# A minibinder on the helical face of a CHAD domain

The binder covered a largely helical surface of a CHAD domain-containing protein from Bacteria candidate phyla, where hydrophobic side chains lie among aspartates, glutamines and arginines.

Target sequence: MGVTVASQLERLARFIPGVAGYQDRENARATDKEVRMRLVQEIGRLVKSVDDHKARLAEARDFSALPRLDRLAGRLERLGRAVEFAGRGYSGLFDLHQVDTEVLDRLYAFDLGLFDVLSVVRARAEAVRAADPAELAAAALHMGEALDDFEQLWDQRRRVVDAGEGGTP

Starting binder: SIEEEVEEVLAQMNSGSSAIVFLLKLMSAKSEEEQRRIIAEMKAKVEAAADDGDGDGDDDNEELRETLKSYLEAWKELQ

Co-folded model of the target and the binder:
């Protein structure tokens, strides 16, 4: 238990240096906020990357892909807002007096999974940037599929945190 | 065994992000019946992708492969 938690915290610290972790109630809310703000920062970088690519294509008078890229950027922007503001009105998991070790392990796993999936999204965004015109639609589709995975994982995490599932009231 | 089925599905998957989501869904499942439903859904998805010949390609990322191993081990410890 302590070894497993320490290993997961060490892994999370790769993304968020100095993060305190979820082990006690005081640190759990702060850790959640730091995770969300780092995710928002990374999503924001992806929005900028897509918008910069849109600008390059527009300058080259290549307008065929702009609606696809616009939809990706809009999707990323909405996701970033959802992640950023998810903490408003939290009353679930972080209000519990005692949370099972298994639930803590899942929360670390969700956070690590979100960063790992986001790294896949980033790689797919680079593929979109590098794609020839004939390949751009497929690259954009693959990026959207990775975003589907991120959104699924985010929804699962949100349910655990919001509802306080797996804890004792 | 259910562990062998999960490993077989993972071996056929060509998306690291989908594999992460799959394993995390399994860890969140509340019953073996739910786990088997999750496995069956992913099997069908993987087989459909193979029939289309859509080679999305393996991610050749060693760090991602090690990450997937850690998720798999975490799920096995819950069994």

The starting binder met this surface with its helices 2 and 4. Each variant was made from the best design so far, called the working design, and compared with it. All structures and binding effects were computed rather than measured, and may be mistaken.

## The contact faces of helices 2 and 4

Once L24F+K25R+S28M+E63A was introduced, the design became a far weaker binder in the prediction. Binder F24 kept the leucine's contacts with target A109 and L153 and added F110, against which binder M28 also settled. Binder R25 stayed marginal, and A63 gave up a faint contact with target R14. The added packing did not explain the loss, and no single substitution could be blamed.

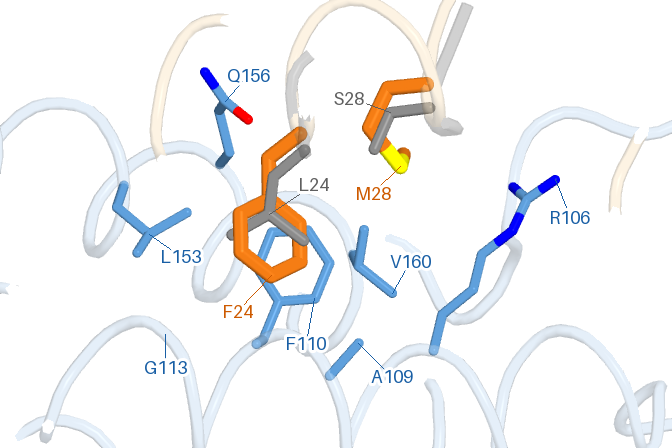
L24F and S28M are shown near target A109, F110 and L153, with old side chains gray, new ones orange and target residues blue. These views use one predicted model apiece and draw its polar contacts as dashes; a bond that most other predictions lack is treated as absent in the text.

Swapped into the working design, Y71F boosted predicted binding and was carried forward. The binder's tyrosine had hydrogen-bonded to target D116 and the backbone of G113, whereas phenylalanine rested on target A109. Elsewhere, binder N61 gained a hydrogen bond to target S119, binder E63 engaged target R11 and F15, and binder I20 left target D116. Removing the hydroxyl may have let helix 4 settle differently.

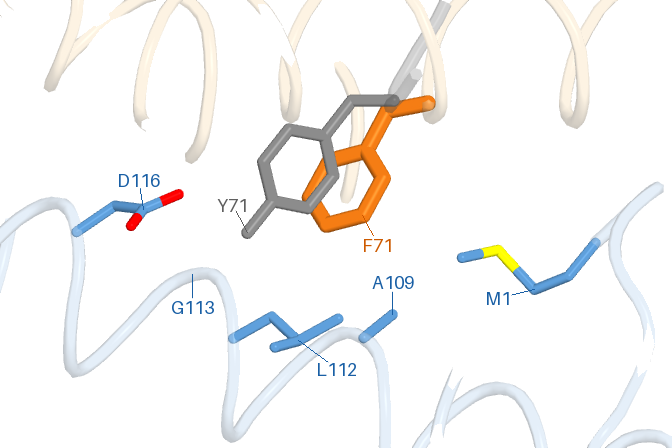
Y71F is shown beside target A109, G113 and D116.

The binder bearing S18H was predicted to perform like the working design, so serine stayed. Both residues hydrogen-bonded to target D149, partly through the binder's backbone, which probably made the choice of side chain less important.

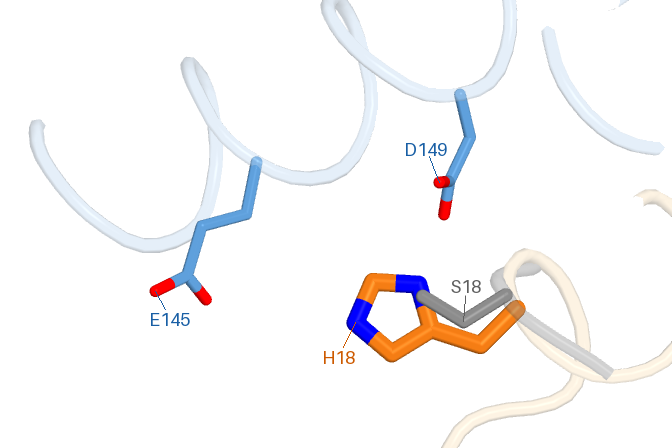
S18H is shown with target E145 and D149.

With S17R+I20L+E66Y+L78I in place, modelled binding became far weaker, and the binder could not be placed reliably. Binder S17 had hydrogen-bonded to target D149 beside V117 and V120, and binder I20 had lain against target G113 and V117. Binder E66 had formed a salt bridge with target R14, while binder L78 only grazed target M1. Crowding by arginine or loss of the charge pair could have mattered, but the effects were not separated.

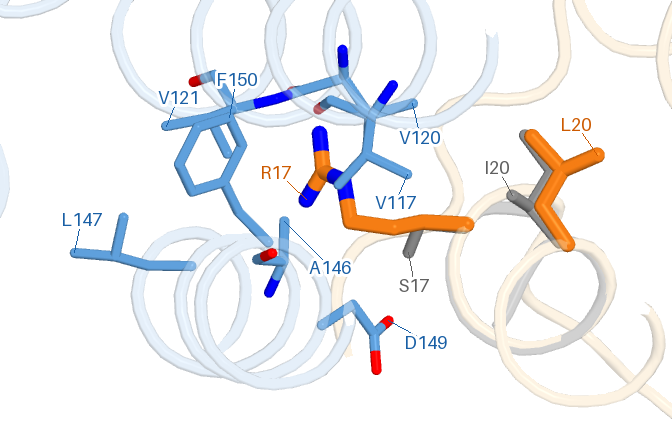
S17R and I20L are shown near target V117, V120 and D149, with the variant laid onto the earlier design's pose.

The E63R substitution impaired predicted binding and was dropped. The binder's glutamate had formed salt bridges with target R11 and R14, despite lying near the acidic D116. Arginine kept the packing against target F15 and paired with D116, but lost the earlier bridges and approached target R122. On balance, this arginine-rich patch seemed to prefer an acidic partner.

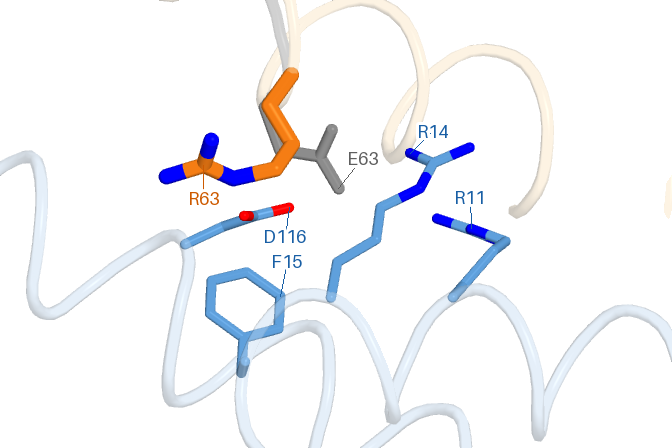
E63R is shown among target R11, R14, F15 and D116.

The variant carrying V21R fell far short of the working design in the prediction and had no dependable binding arrangement. On binder helix 2, valine had nestled against target D149, Q152 and L153. A nearby aspartate might seem to invite arginine, but the site probably required a compact nonpolar group.

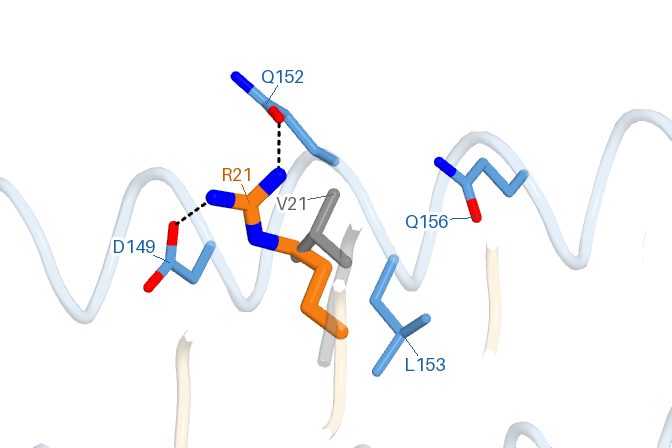
V21R is shown facing target D149, Q152 and L153.

Once L24I was introduced, the design was expected to bind far more weakly. Isoleucine still touched target F110 and L153 but no longer reached A109. Binder F71 gained target G113, while binder E63 lost target R11, R14 and F15. The two side chains are isomers, so shape was the likely cause: branching nearer the backbone may have altered how both helices sat.

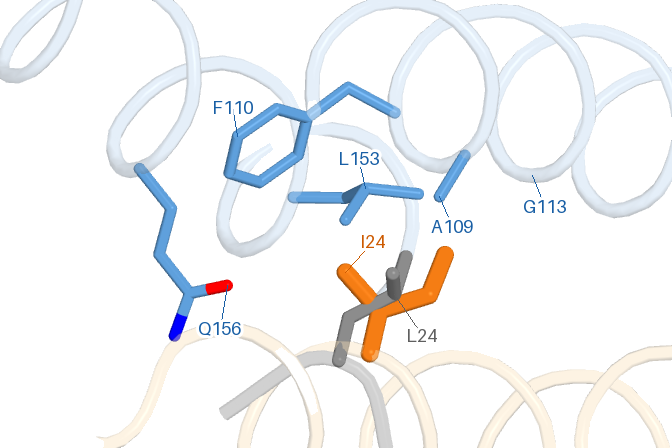
L24I is shown against target A109, F110 and L153.

## The rim of the interface and the acidic loop

Placed in the working design, L78W reduced computed binding and was not kept. Leucine at the end of binder helix 4 had only brushed target M1, whereas tryptophan lay against target R106. Aromatic rings often pair well with arginine, so this contact did not explain the decline.

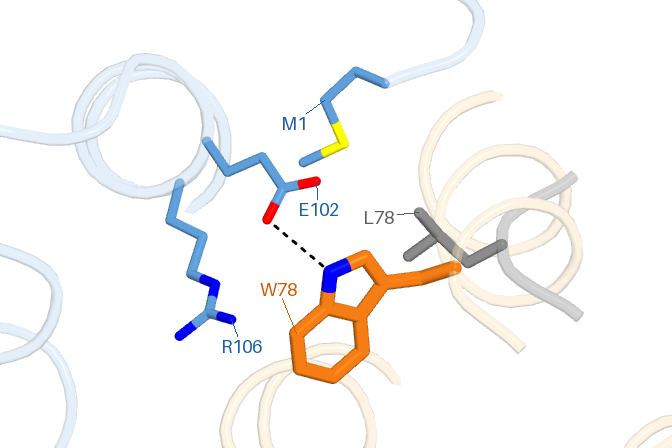
L78W is shown near target M1, E102 and R106.

The binder bearing D54E matched the working design in predicted binding, and aspartate was retained. This binder loop residue had been close to the like-charged target E145, and the longer glutamate skimmed target L141 and H142 instead. Moving the same charge around the periphery apparently mattered little.

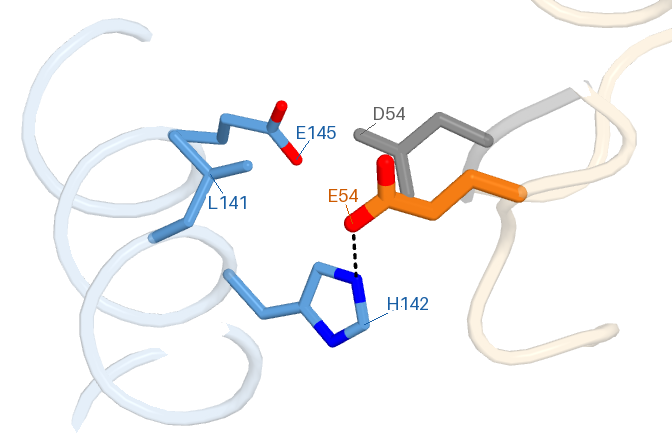
D54E is shown with target L141, H142 and E145.

With S70Y introduced, the design became a much weaker binder in the model. Serine on binder helix 4 had lightly touched target V3 and R11, while tyrosine packed against target Q8 and hydrogen-bonded to it. Binder F71 gained target L112 and G113, but binder E63 lost its salt bridges and its contact with target F15. The large ring may have shifted the helix at the expense of more valuable interactions.

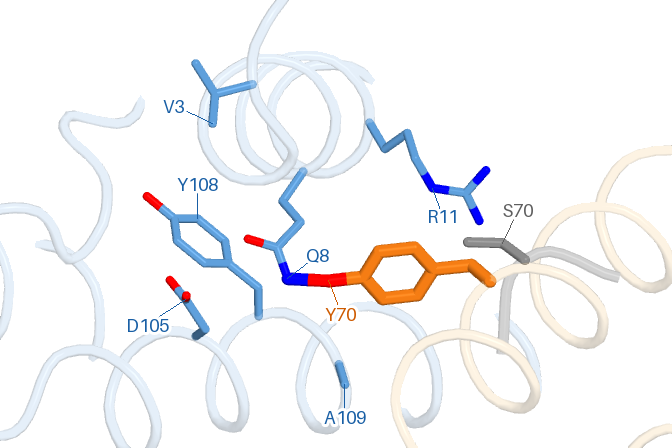
S70Y is shown beside target V3, Q8 and R11.

Swapped into the working design, G57P strengthened predicted binding and was kept alongside Y71F. Neither glycine nor proline held a consistent target contact in this comparison, so direct interactions offered no explanation. Proline restricts the backbone and may have steadied the binder's loop.

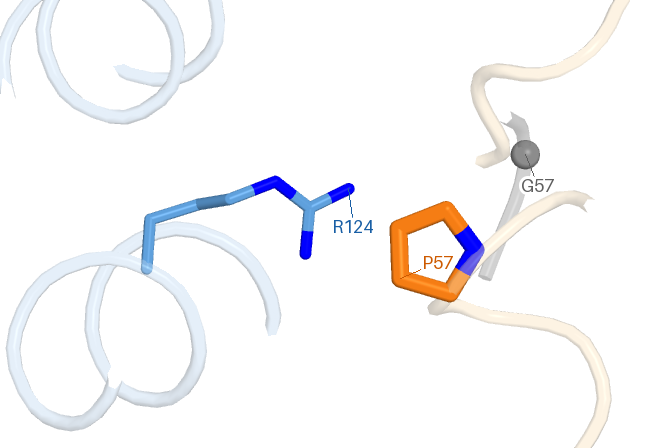
G57P is shown near target R124, with the old binder laid onto the new pose.

## The central patch and its surroundings

The variant carrying the reversion F71Y performed like the working design in the prediction, and phenylalanine stayed. The hydroxyl again bonded to target D116 and the G113 backbone. Binder helix 2 gained packing with target A146, D116 and L153 but lost it with G113 and F110, and binder E63 lost its bridge to target R14. With the loop proline present, these exchanges seemed to cancel.

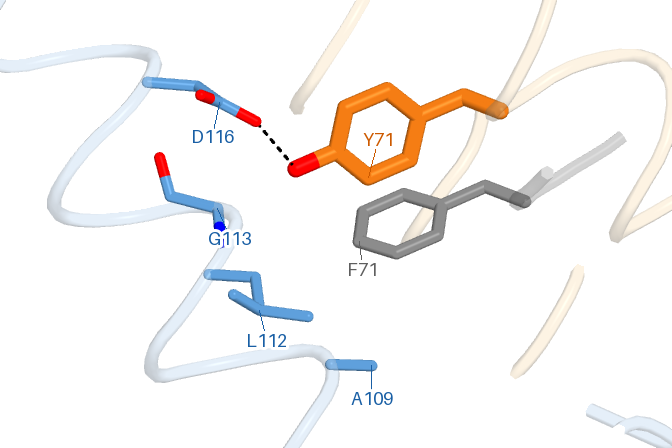
F71Y is shown with target A109, L112, G113 and D116.

Once V21A was introduced, predicted binding became far weaker, and no trustworthy complex emerged. The binder's valine had rested on target D149 and Q152, and alanine was probably too small to fill that space. Together with V21R, this suggested a site with narrow requirements for size and shape.

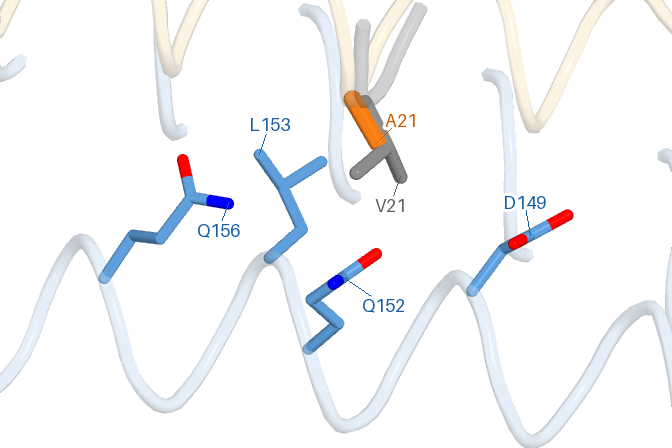
V21A is shown opposite target D149, Q152 and L153.

The S17N substitution sharply impaired modelled binding and left the binder's placement uncertain. Serine had fitted against target V117 and V120 while hydrogen-bonding to D149. Asparagine can also donate hydrogen bonds, so its greater bulk was the likelier problem, a reading consistent with the earlier variant containing S17R.

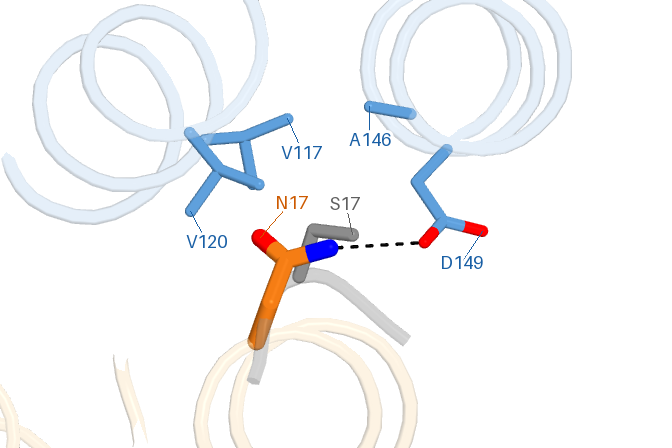
S17N is shown among target V117, V120, A146 and D149.

The binder bearing S28N+M42Y+D59A+A74Y was predicted to outperform the working design and replaced it. Binder N28 leaned on target F110, which serine had scarcely reached, and binder Y74 met target D105 where alanine had made no lasting contact. Binder Y42, on helix 3, newly grazed target Q152, while binder position 59 stayed out of contact. A broader footprint may have helped, although no substitution could be credited alone.

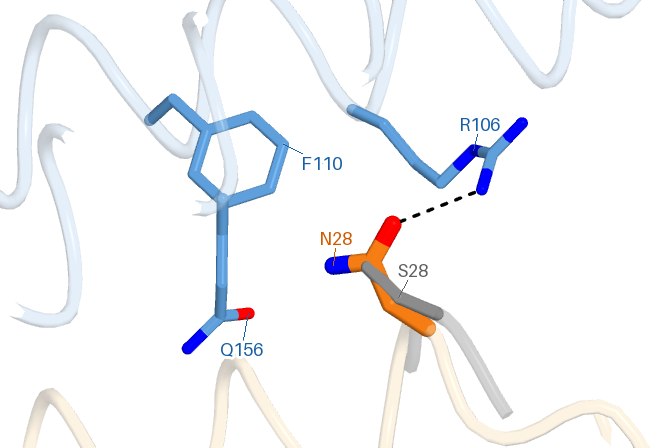
S28N is shown near target R106, F110 and Q156.

When F71Y was introduced into this new background, the design became a weaker binder in the prediction. Tyrosine traded packing on target A109 and G113 for hydrogen bonds to D116 and the backbones of L112 and G113. Binder helix 4 gained packing against target D116 and V120, but binder I20, L24 and D58 lost target G113, F110 and V120, respectively. Across the comparisons at this position, the hydroxyl's bonds seemed at best to repay the cost of shedding water and rearranging neighbors.

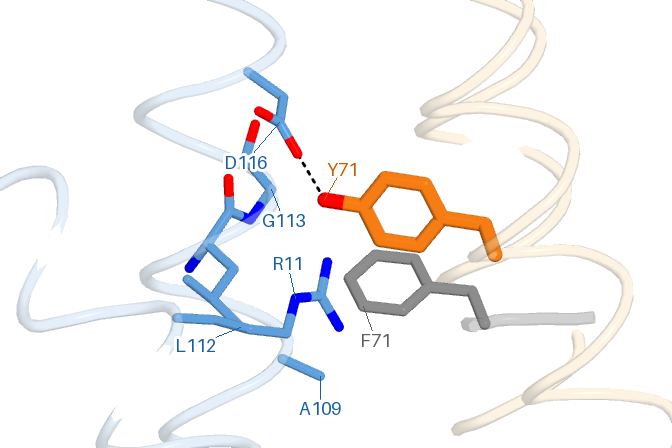
F71Y is shown near target R11, L112, G113 and D116.

Swapped into the working design, K43R left computed binding essentially unchanged and was not adopted. Neither side chain on binder helix 3 engaged the target steadily, and the positive charge was conserved.

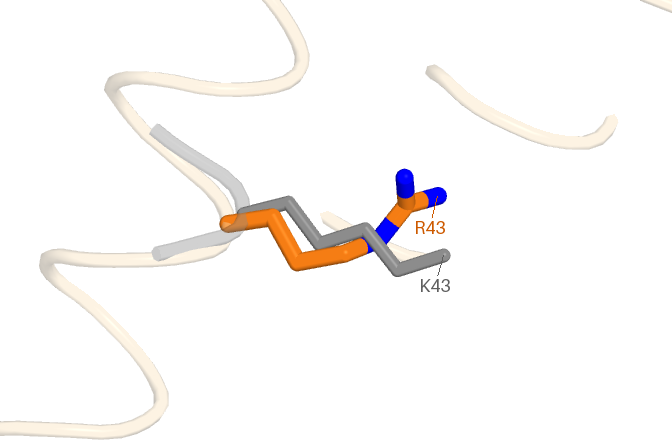
K43R is shown with no target residue close enough to be drawn.

The variant carrying G16P was predicted to underperform the working design by a wide margin. Glycine had made no regular target contact, and proline just reached target V120 and R124. Binder L64 gained target V120, but binder loop residues P57, D58 and N61 lost contacts with target R124, V120 and S119, respectively. A rigid ring in binder helix 2, directly beside S17, may have displaced the loop.

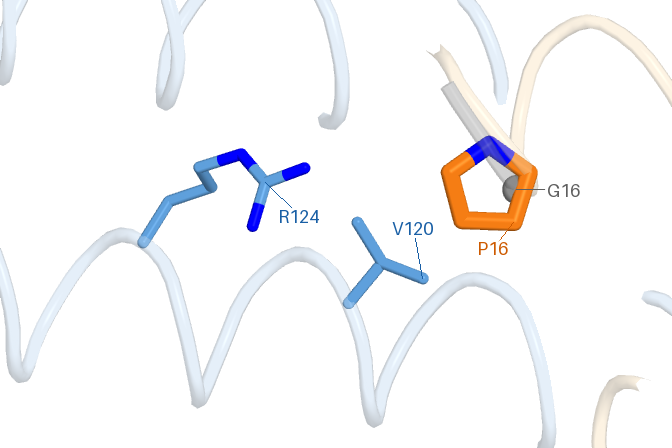
G16P is shown beside target V120 and R124.

## The assembled interface

The best design carried S28N+M42Y+G57P+D59A+Y71F+A74Y. It was predicted to bind far better than the start, and its interface was modelled with confidence.

Final binder: SIEEEVEEVLAQMNSGSSAIVFLLKLMNAKSEEEQRRIIAEYKAKVEAAADDGDGDPDADNEELRETLKSFLEYWKELQ

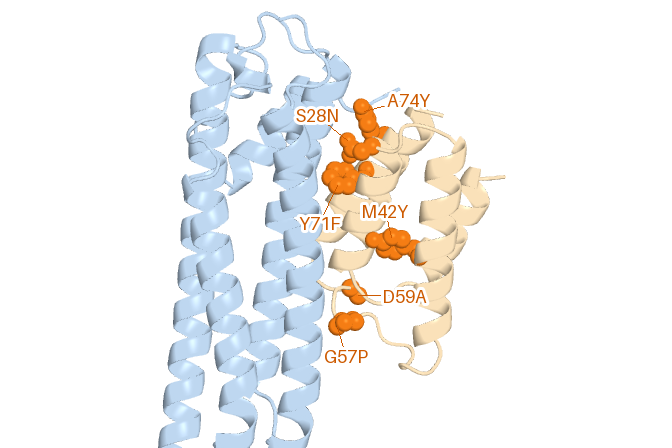
The final complex is shown with the target pale blue, the binder pale orange and side chains that differ from the start as orange spheres.

On binder helix 2, the predictions favored a close fit: a small hydrogen-bonding serine at 17 for target D149, valine at 21 against target D149 and Q152, and leucine at 24 spanning target A109, F110 and L153. Binder I20 covered target G113 and V117 but was never changed alone, and binder position 18 tolerated histidine.

On binder helix 4, they favored an acidic residue at 63 facing target R11 and R14, which binder E66 also engaged. Phenylalanine at binder position 71, over target A109 and G113, equalled or beat tyrosine in every background tried. Proline at binder loop position 57 was also favored, as was the group of substitutions that included N28 and Y74.

The predictions argued against enlarging binder S17, replacing V21 with a smaller or a long charged residue, moving the branch of L24, reversing the charge of E63, or placing proline at 16 or large aromatics at 70 and 78. New contacts alone were a poor guide, and tended not to pay when they disturbed the central packing or the salt bridges to the target's arginines.